Target, a J domain-containing protein (possibly a single domain of it): MNDYFKDEISKYIFYLVELKGKLQLDFLGVNITHYSNKKVAERWYKEIVKLIHPDKCNHPKATEAMQALEKLYSGMK

Starting binder, a nanobody, numbered sequentially rather than by an antibody scheme: QVQLVESGGGSVQAGGSLRLSCAASGYTSSIFSMAWFRQAPGKGDERVAVIISSTNEINYADSVKGRFTISQDNAKNTVYLQMNSLKPEDTALYYCASQGEGPYPPGTMNWGQGTQVTVSS

Modelled complex:
């Protein structure tokens, strides 16, 4: 991936906010298993939340990223 | 090179039926799973149905249960989506995805270009 991201938090926020569609899913590491195994989907979701949740970081787009993450995760349940 | 080709889309009145097909080619290893997704205006991508090729294990989105049926023909590397009792909210670009069992990288997805389904009221 692009080595110019400041940290993992900034990278995931960019993927969630600035990317869309199939490219977004690929960069977030989403595959068909996330849609067929709820434990895999929940683990993926929780790991990203640990990085980007507004209570854990002060990135100006953290709330927008969480909203995007919630929308993606809602399709995996 | 891997290719997924969707067909069977079109326009239909509410209550109607369509059958979508997705043919996969160019795989050098076996296909592990196939899925149908859809993208509607103003909504994100939604998984519609997933089938695990070896076990026929199937998962549907709650919004389509009882109306849509996914199936496969392993001899042709083809997956189908039978769509019955169609509603205007089913209007979307429908596209298939596949996940092969490859060594690099794990979980790589292959995507089709999609076929449009339009359901008028």
């Amino acid at each position: 991936m692009n080595d110019y991201f400041k940290d993992e938090i900034s990278k995931y926020i960019f993927y969630l906010v600035e990317l869309k569609g199939k490219l977004q899913l690929d960069f977030l590491g989403v595959n068909i298993t996330h849609y067929s195994n709820k434990k895999v989907a929940e683990r993926w979701y929780k790991e990203i939340v640990k990085l980007i949740h507004p209570d854990k970081c002060n990135h100006p787009k953290a709330t927008e990223a969480m909203q995007a993450l919630e929308k993606l995760y809602s399709g995996m349940k | 090179q891997v290719q997924l080709v969707e067909s069977g889309g079109g326009s239909v009145q509410a209550g109607g039926s369509l059958r979508l097909s997705c043919a996969a080619s160019g795989y050098t290893s076996s296909i592990f799973s196939m899925a149908w997704f859809r993208q509607a205006p103003g909504k994100g991508d939604e998984r519609v149905a997933v089938i695990i090729s070896s076990t026929n294990e199937i998962n549907y989105a709650d919004s389509v249960k009882g109306r849509f049926t996914i199936s496969q023909d392993n001899a042709k590397n083809t997956v189908y989506l039978q769509m019955n009792s169609l509603k205007p909210e089913d209007t979307a670009l429908y596209y298939c995805a596949s996940q092969g069992e490859g060594p690099y990288p794990p979980g790589t997805m292959n995507w089709g270009q999609g076929t449009q389904v339009t359901v008028s009221s």

The site is a mostly helical patch of the target. At the start, target I32 touches binder S33, A35, V50, Q99 and M109, while target Y35 meets binder F37, R47 and V50. The nanobody's framework also reaches target K22 and L25.

All structures and binding changes here come from computer modelling, not measurement. Each candidate is built on and compared with the template, the best design so far.

Binder M109, in CDR3, lies against target N31 and I32. What does M109E do?

Prediction: It is expected to hurt binding, and the template stays. No reliable pose emerges, but a charged carboxylate is probably a poor substitute for methionine beside the nonpolar isoleucine.

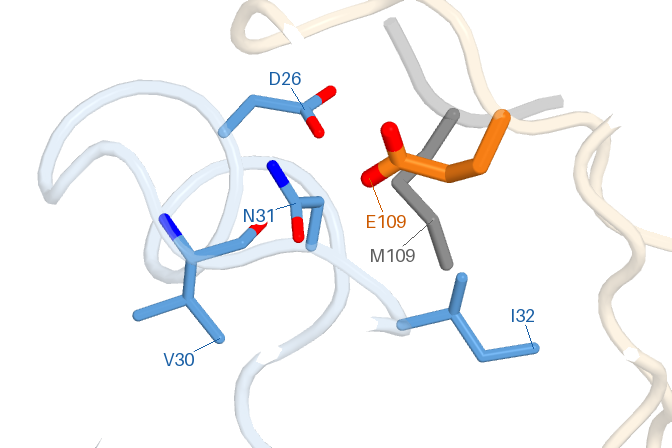
M109E near target D26, V30, N31 and I32, with the old side chain gray, the new one orange and target residues blue. Only one of the repeated predictions is pictured each time, with dashes for its possible hydrogen bonds; only those that persist from model to model count as bonds in the text.

Binder S98, in CDR3, has no consistent contact with the target. How does S98G fare?

Prediction: Computed affinity is essentially unchanged, so the template stands. The glycine grazes target I32. Binder V50 loses that residue while the framework gains contacts with target G21, L25 and G75, changes that may offset each other.

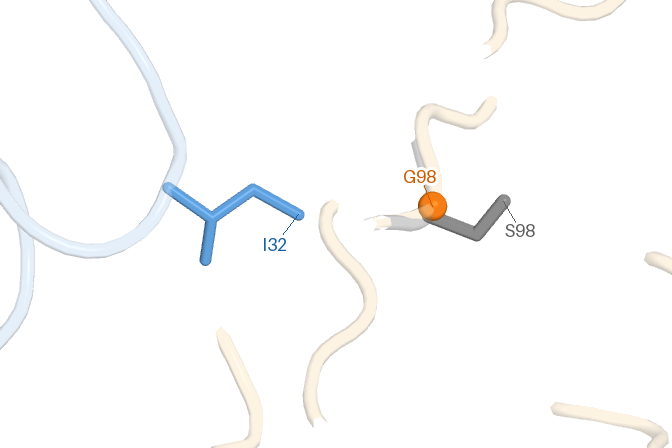
S98G beside target I32.

Binder S33, in CDR1, rests on target I32. What follows from S33I?

Prediction: This replacement is predicted to weaken binding and is dropped. The model cannot place the binder confidently. Although isoleucines often pair well, there may be too little room here.

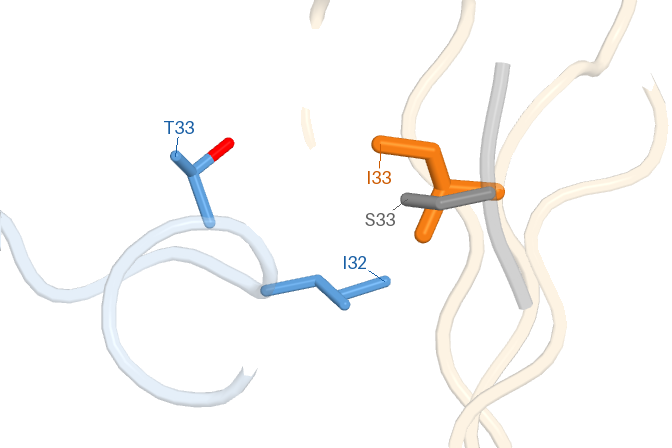
S33I with target I32 and T33.

Binder S29, in CDR1, makes no lasting target contact. What is the effect of S29G?

Prediction: S29G is expected to enhance affinity and enters the template. The glycine makes no steady contact either, but the pose shifts: binder F37 meets target L25, and binder D45 hydrogen-bonds to the backbone of target G21. Added loop flexibility might allow this, though the link is indirect.

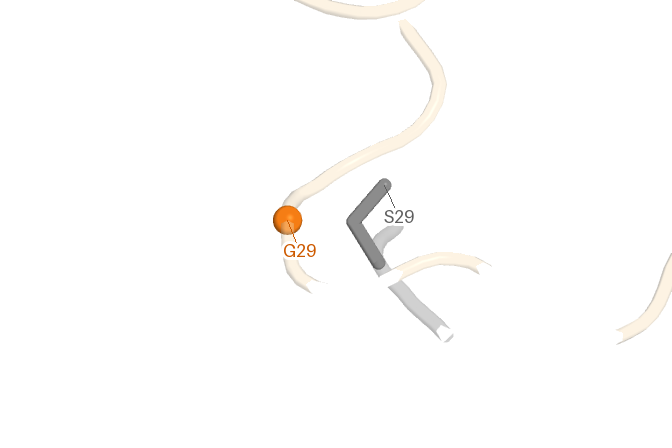
S29G, with no target residue close enough to draw.

Binder I58, in CDR2, has no regular partner on the target. What happens with I58T?

Prediction: Binding is predicted to strengthen, and I58T is carried forward alongside S29G. Threonine stays off the target, but neighbouring binder N59 gains a hydrogen bond to the backbone of target Y35. The smaller, more polar residue may help position that neighbour.

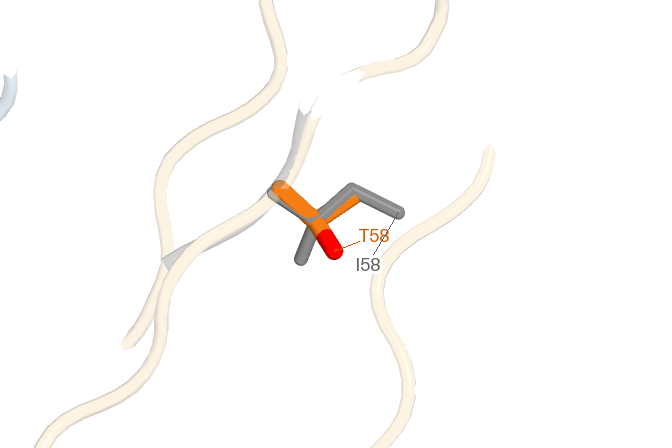
I58T, too far from the target for any of its residues to be drawn.

In this template, binder S33 only brushes target I32. What does S33G do?

Prediction: Modelled binding is about level, and serine stays. Glycine keeps the light touch, suggesting that the hydroxyl is dispensable. Elsewhere, gains such as binder G107 bonding to target N31 accompany losses, including the binder N59 bond.

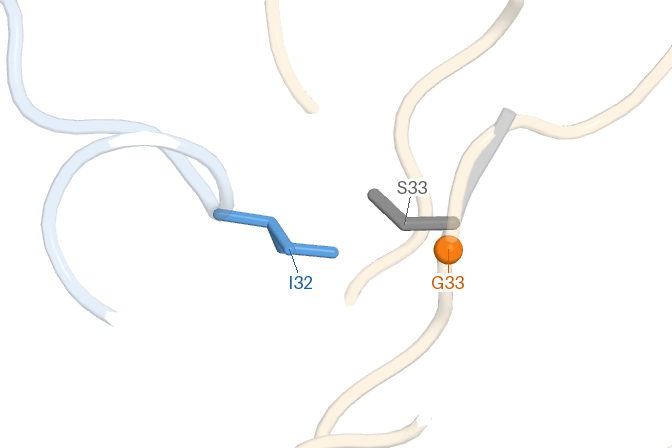
S33G beside target I32.

Binder I52, in CDR2, lightly touches target S36. How does I52Y compare?

Prediction: It is expected to reduce affinity sharply and is not kept. Tyrosine hydrogen-bonds to target S36, but binder R47 and N59 lose their bonds to the backbone of target G75 and Y35. The ring may gain its local bond by disturbing the wider fit.

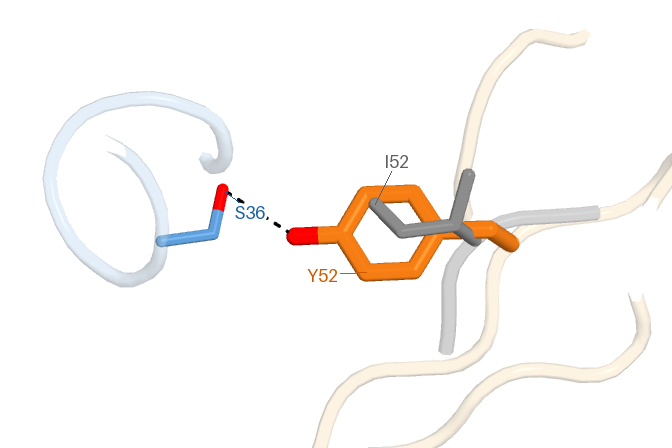
I52Y beside target S36.

Binder A35, in CDR1, sits against target I32. What comes of A35V?

Prediction: A large loss of binding is expected, so alanine remains. The pose is uncertain, but valine's extra methyl groups probably crowd the space that target I32 occupies.

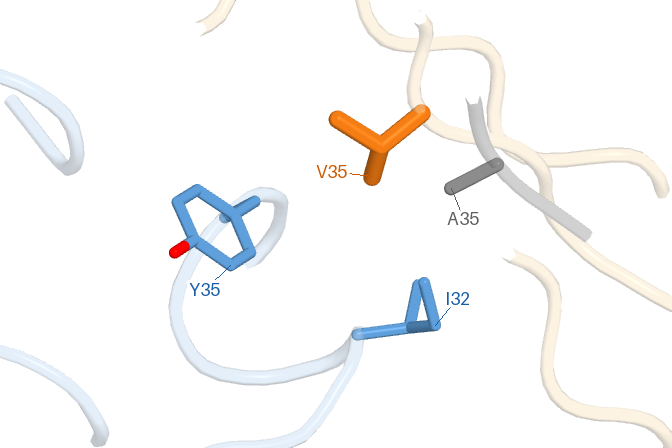
A35V with target I32 and Y35.

Binder N59, in CDR2, hydrogen-bonds to the backbone of target Y35. What does N59G do?

Prediction: The candidate is predicted to weaken binding greatly and is set aside, with no dependable pose. Glycine lacks the amide side chain and loosens the backbone, either of which could matter.

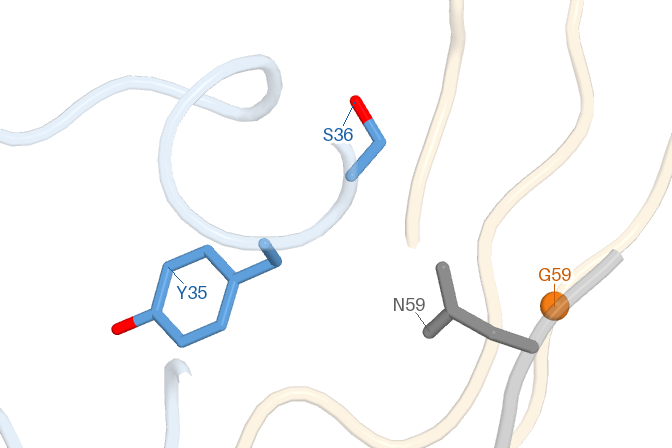
N59G with target Y35 and S36.

Binder A97, at the base of CDR3, grazes target I32. What follows from A97G?

Prediction: Affinity is expected to fall steeply, and the template holds. Glycine still grazes target I32, and binder W111 gains a hydrogen bond to target D26, so the contacts do not explain the loss. Alanine's methyl group may support the loop's shape.

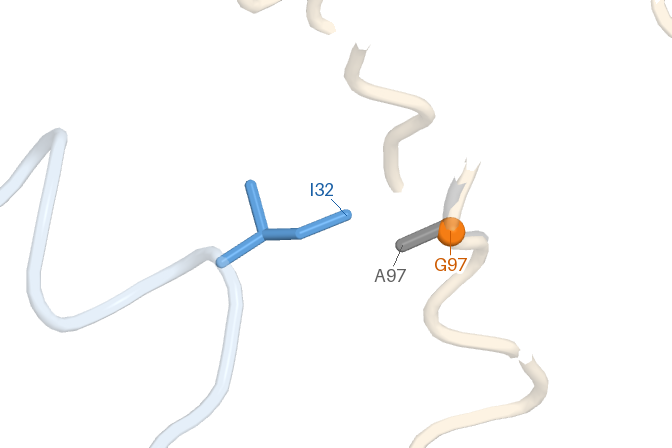
A97G beside target I32.

Binder S33 still just touches target I32. How does S33V fare?

Prediction: It is expected to hurt binding badly and is discarded. No trustworthy pose is found. As with isoleucine, branching close to the backbone may overfill the space.

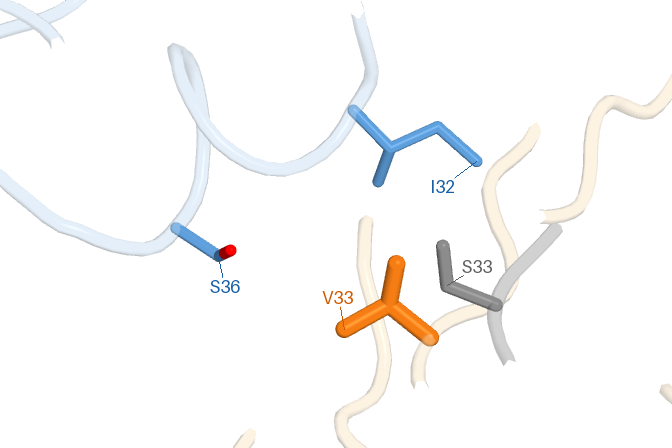
S33V with target I32 and S36.

What happens when binder A97, at the edge of target I32, undergoes A97F?

Prediction: Binding is predicted to weaken greatly, so alanine stays. The binder's placement is unresolved. Together with the glycine result, this suggests a space suited to a methyl group and too tight for a ring.

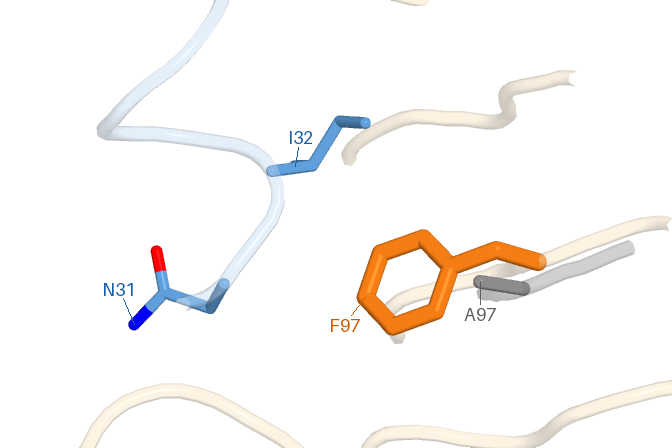
A97F with target N31 and I32.

Binder I52 brushes target S36, while binder P106, in CDR3, has no steady contact. What does I52E+P106L do?

Prediction: The pair is expected to reduce affinity severely and is not adopted. Without a reliable pose or separate tests so far, the added charge and the lost proline are both possible causes.

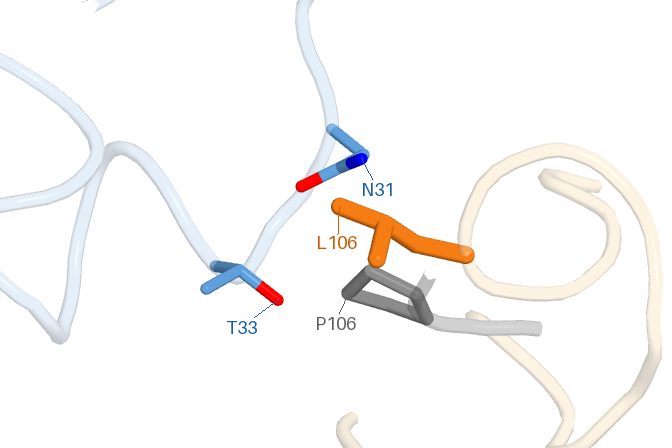
P106L, from the paired replacement, with target N31 and T33.

What is the effect of P106L alone, where the binder's proline has no lasting partner?

Prediction: A large drop in affinity is again expected, and the template is unchanged. Leucine only skims target G29 and N31, and binder N59 loses its bond. Leucine may give up proline's rigidity for little in return. Since it suffices for a large loss, the role of I52E remains unknown.

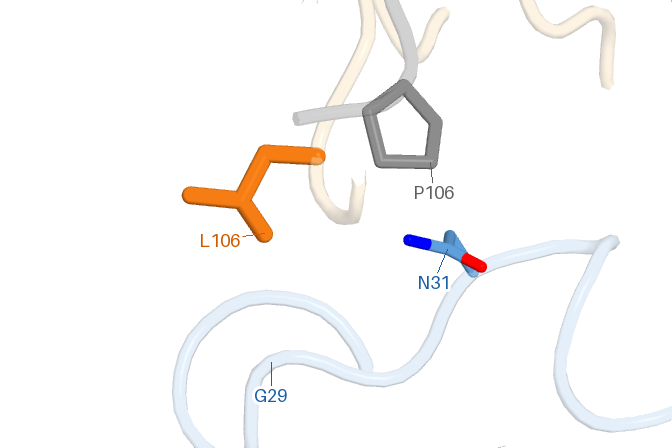
P106L with target G29 and N31, the old binder laid onto the new pose.

With binder S33 in light contact with target I32, what comes of S33D?

Prediction: S33D is predicted to weaken binding and is left out. Aspartate presses on target I32, but binder V50 loses that contact and binder Q99 loses its hydrogen bonds to target T33. Extra bulk, here with a charge, may unsettle the neighbours.

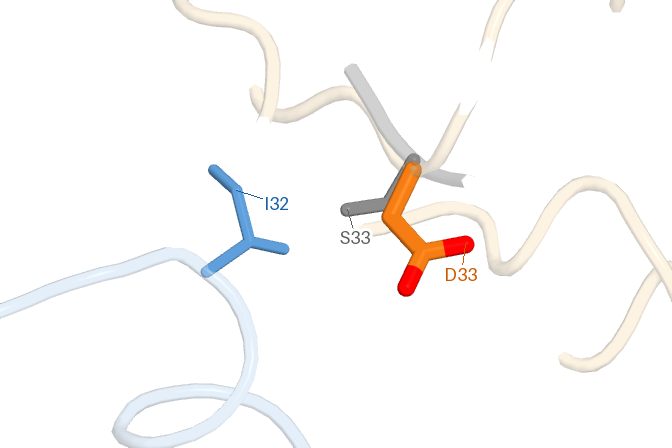
S33D beside target I32.

Binder S33 grazes target I32, and binder N59 bonds to the backbone of target Y35. How does S33R+N59Q compare?

Prediction: Together they are expected to hurt binding greatly, and neither is kept. The pose is uncertain. Arginine could crowd the site and the longer glutamine could misplace the amide, but their effects cannot be separated.

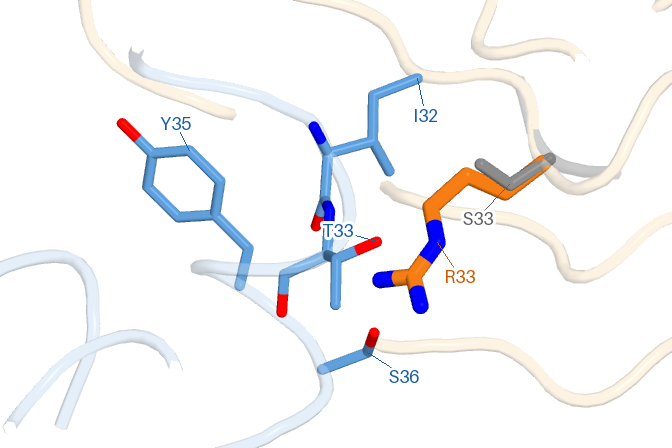
S33R with target I32, T33, Y35 and S36, the variant laid onto the earlier design's pose.

What does S33Q do to the binder serine's slight contact with target I32, and to binding?

Prediction: Affinity is expected to decline, so serine is retained. Glutamine lies against target I32 and hydrogen-bonds to target T33 and S36, yet binder N59 loses its bond. Even a larger residue with suitable partners seems to compromise the fit.

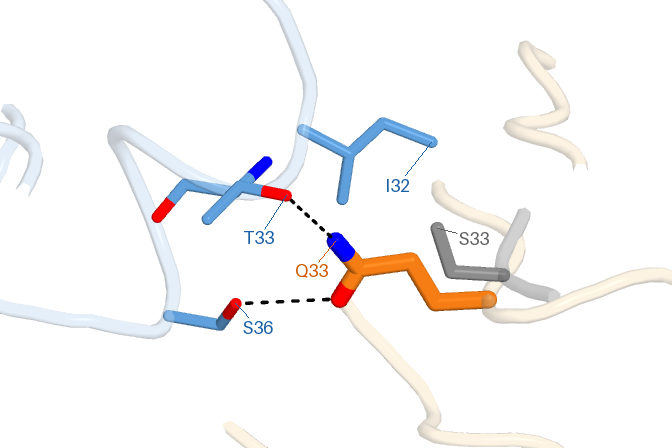
S33Q with target I32, T33 and S36.

Binder F32, in CDR1, brushes target T33, and binder P106 makes no regular contact. What follows from F32Y+P106Y?

Prediction: The pair is predicted to strengthen binding, and both join the template. Binder Y32 has no steady contact, whereas binder Y106 lies against target N31, H34 and V40 and hydrogen-bonds to H34. Binder Y104 and P105 gain bonds to target N37 and T33, and binder Q99 trades its bond to target I32 for one to N31. A ring with a hydroxyl may suit this partly polar surface better than leucine, though neither replacement was tested alone.

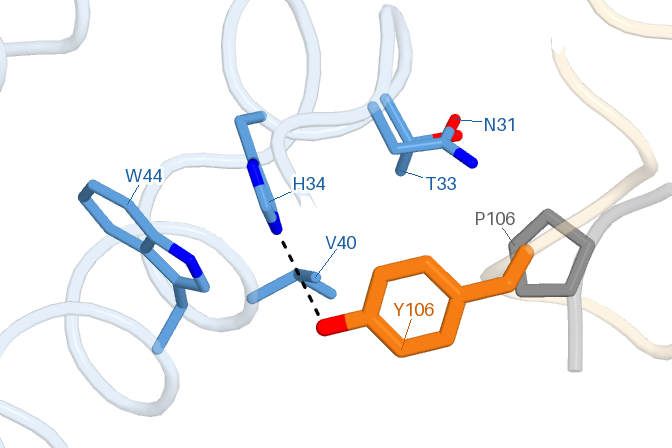
P106Y with target N31, T33, H34, V40 and W44.

Binder T108, in CDR3, has no consistent target contact. What does T108R do?

Prediction: It is expected to reduce affinity greatly and is not carried forward. Arginine finds no steady partner, while binder N59 loses its bond and binder Q99 switches back from target N31 to I32. The long, charged side chain may reshape the loop.

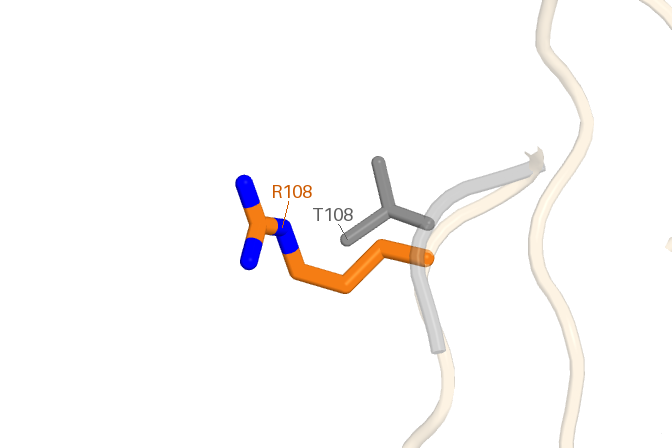
T108R, with no target residue close enough to draw.

The best design overall carries S29G+F32Y+I58T+P106Y. It is predicted to bind far more strongly than the starting nanobody, with moderate confidence in the modelled interface.

Final sequence: QVQLVESGGGSVQAGGSLRLSCAASGYTGSIYSMAWFRQAPGKGDERVAVIISSTNETNYADSVKGRFTISQDNAKNTVYLQMNSLKPEDTALYYCASQGEGPYPYGTMNWGQGTQVTVSS

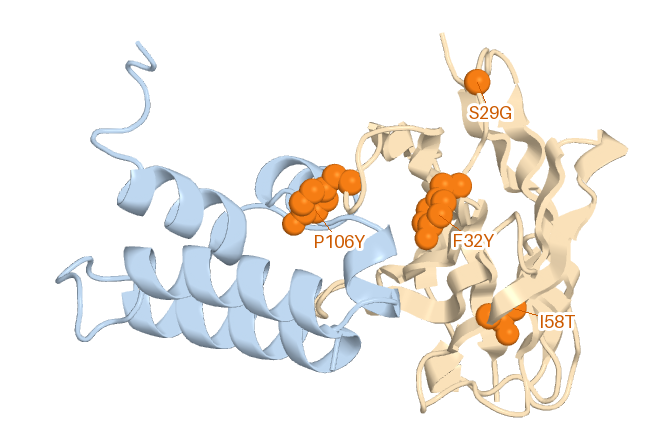
The whole final complex, with the target pale blue, the binder pale orange and side chains that differ from the start as orange spheres.

The predictions favor a close fit around target I32, with nonpolar binder V50 and M109, alanine at binder positions 35 and 97, and serine or glycine at binder position 33. Target Y35 is met by binder F37 and R47, and its backbone by the amide of binder N59. Binder Q99 bonds to target N31 and T33, while aromatic Y106, favored in combination with Y32, covers target H34 and V40. Framework residues, including polar D45 and aromatic Y95 and W111, hold the target stretch from G21 to D26. Away from the interface, the predictions favor glycine at binder position 29 and threonine at 58.

They disfavor enlarging binder positions 33, 35 or 97, glycine at 59 or 97, tyrosine at 52, leucine at 106, arginine at 108 and glutamate at 109. A new hydrogen bond is not expected to help if it comes at the cost of the surrounding fit.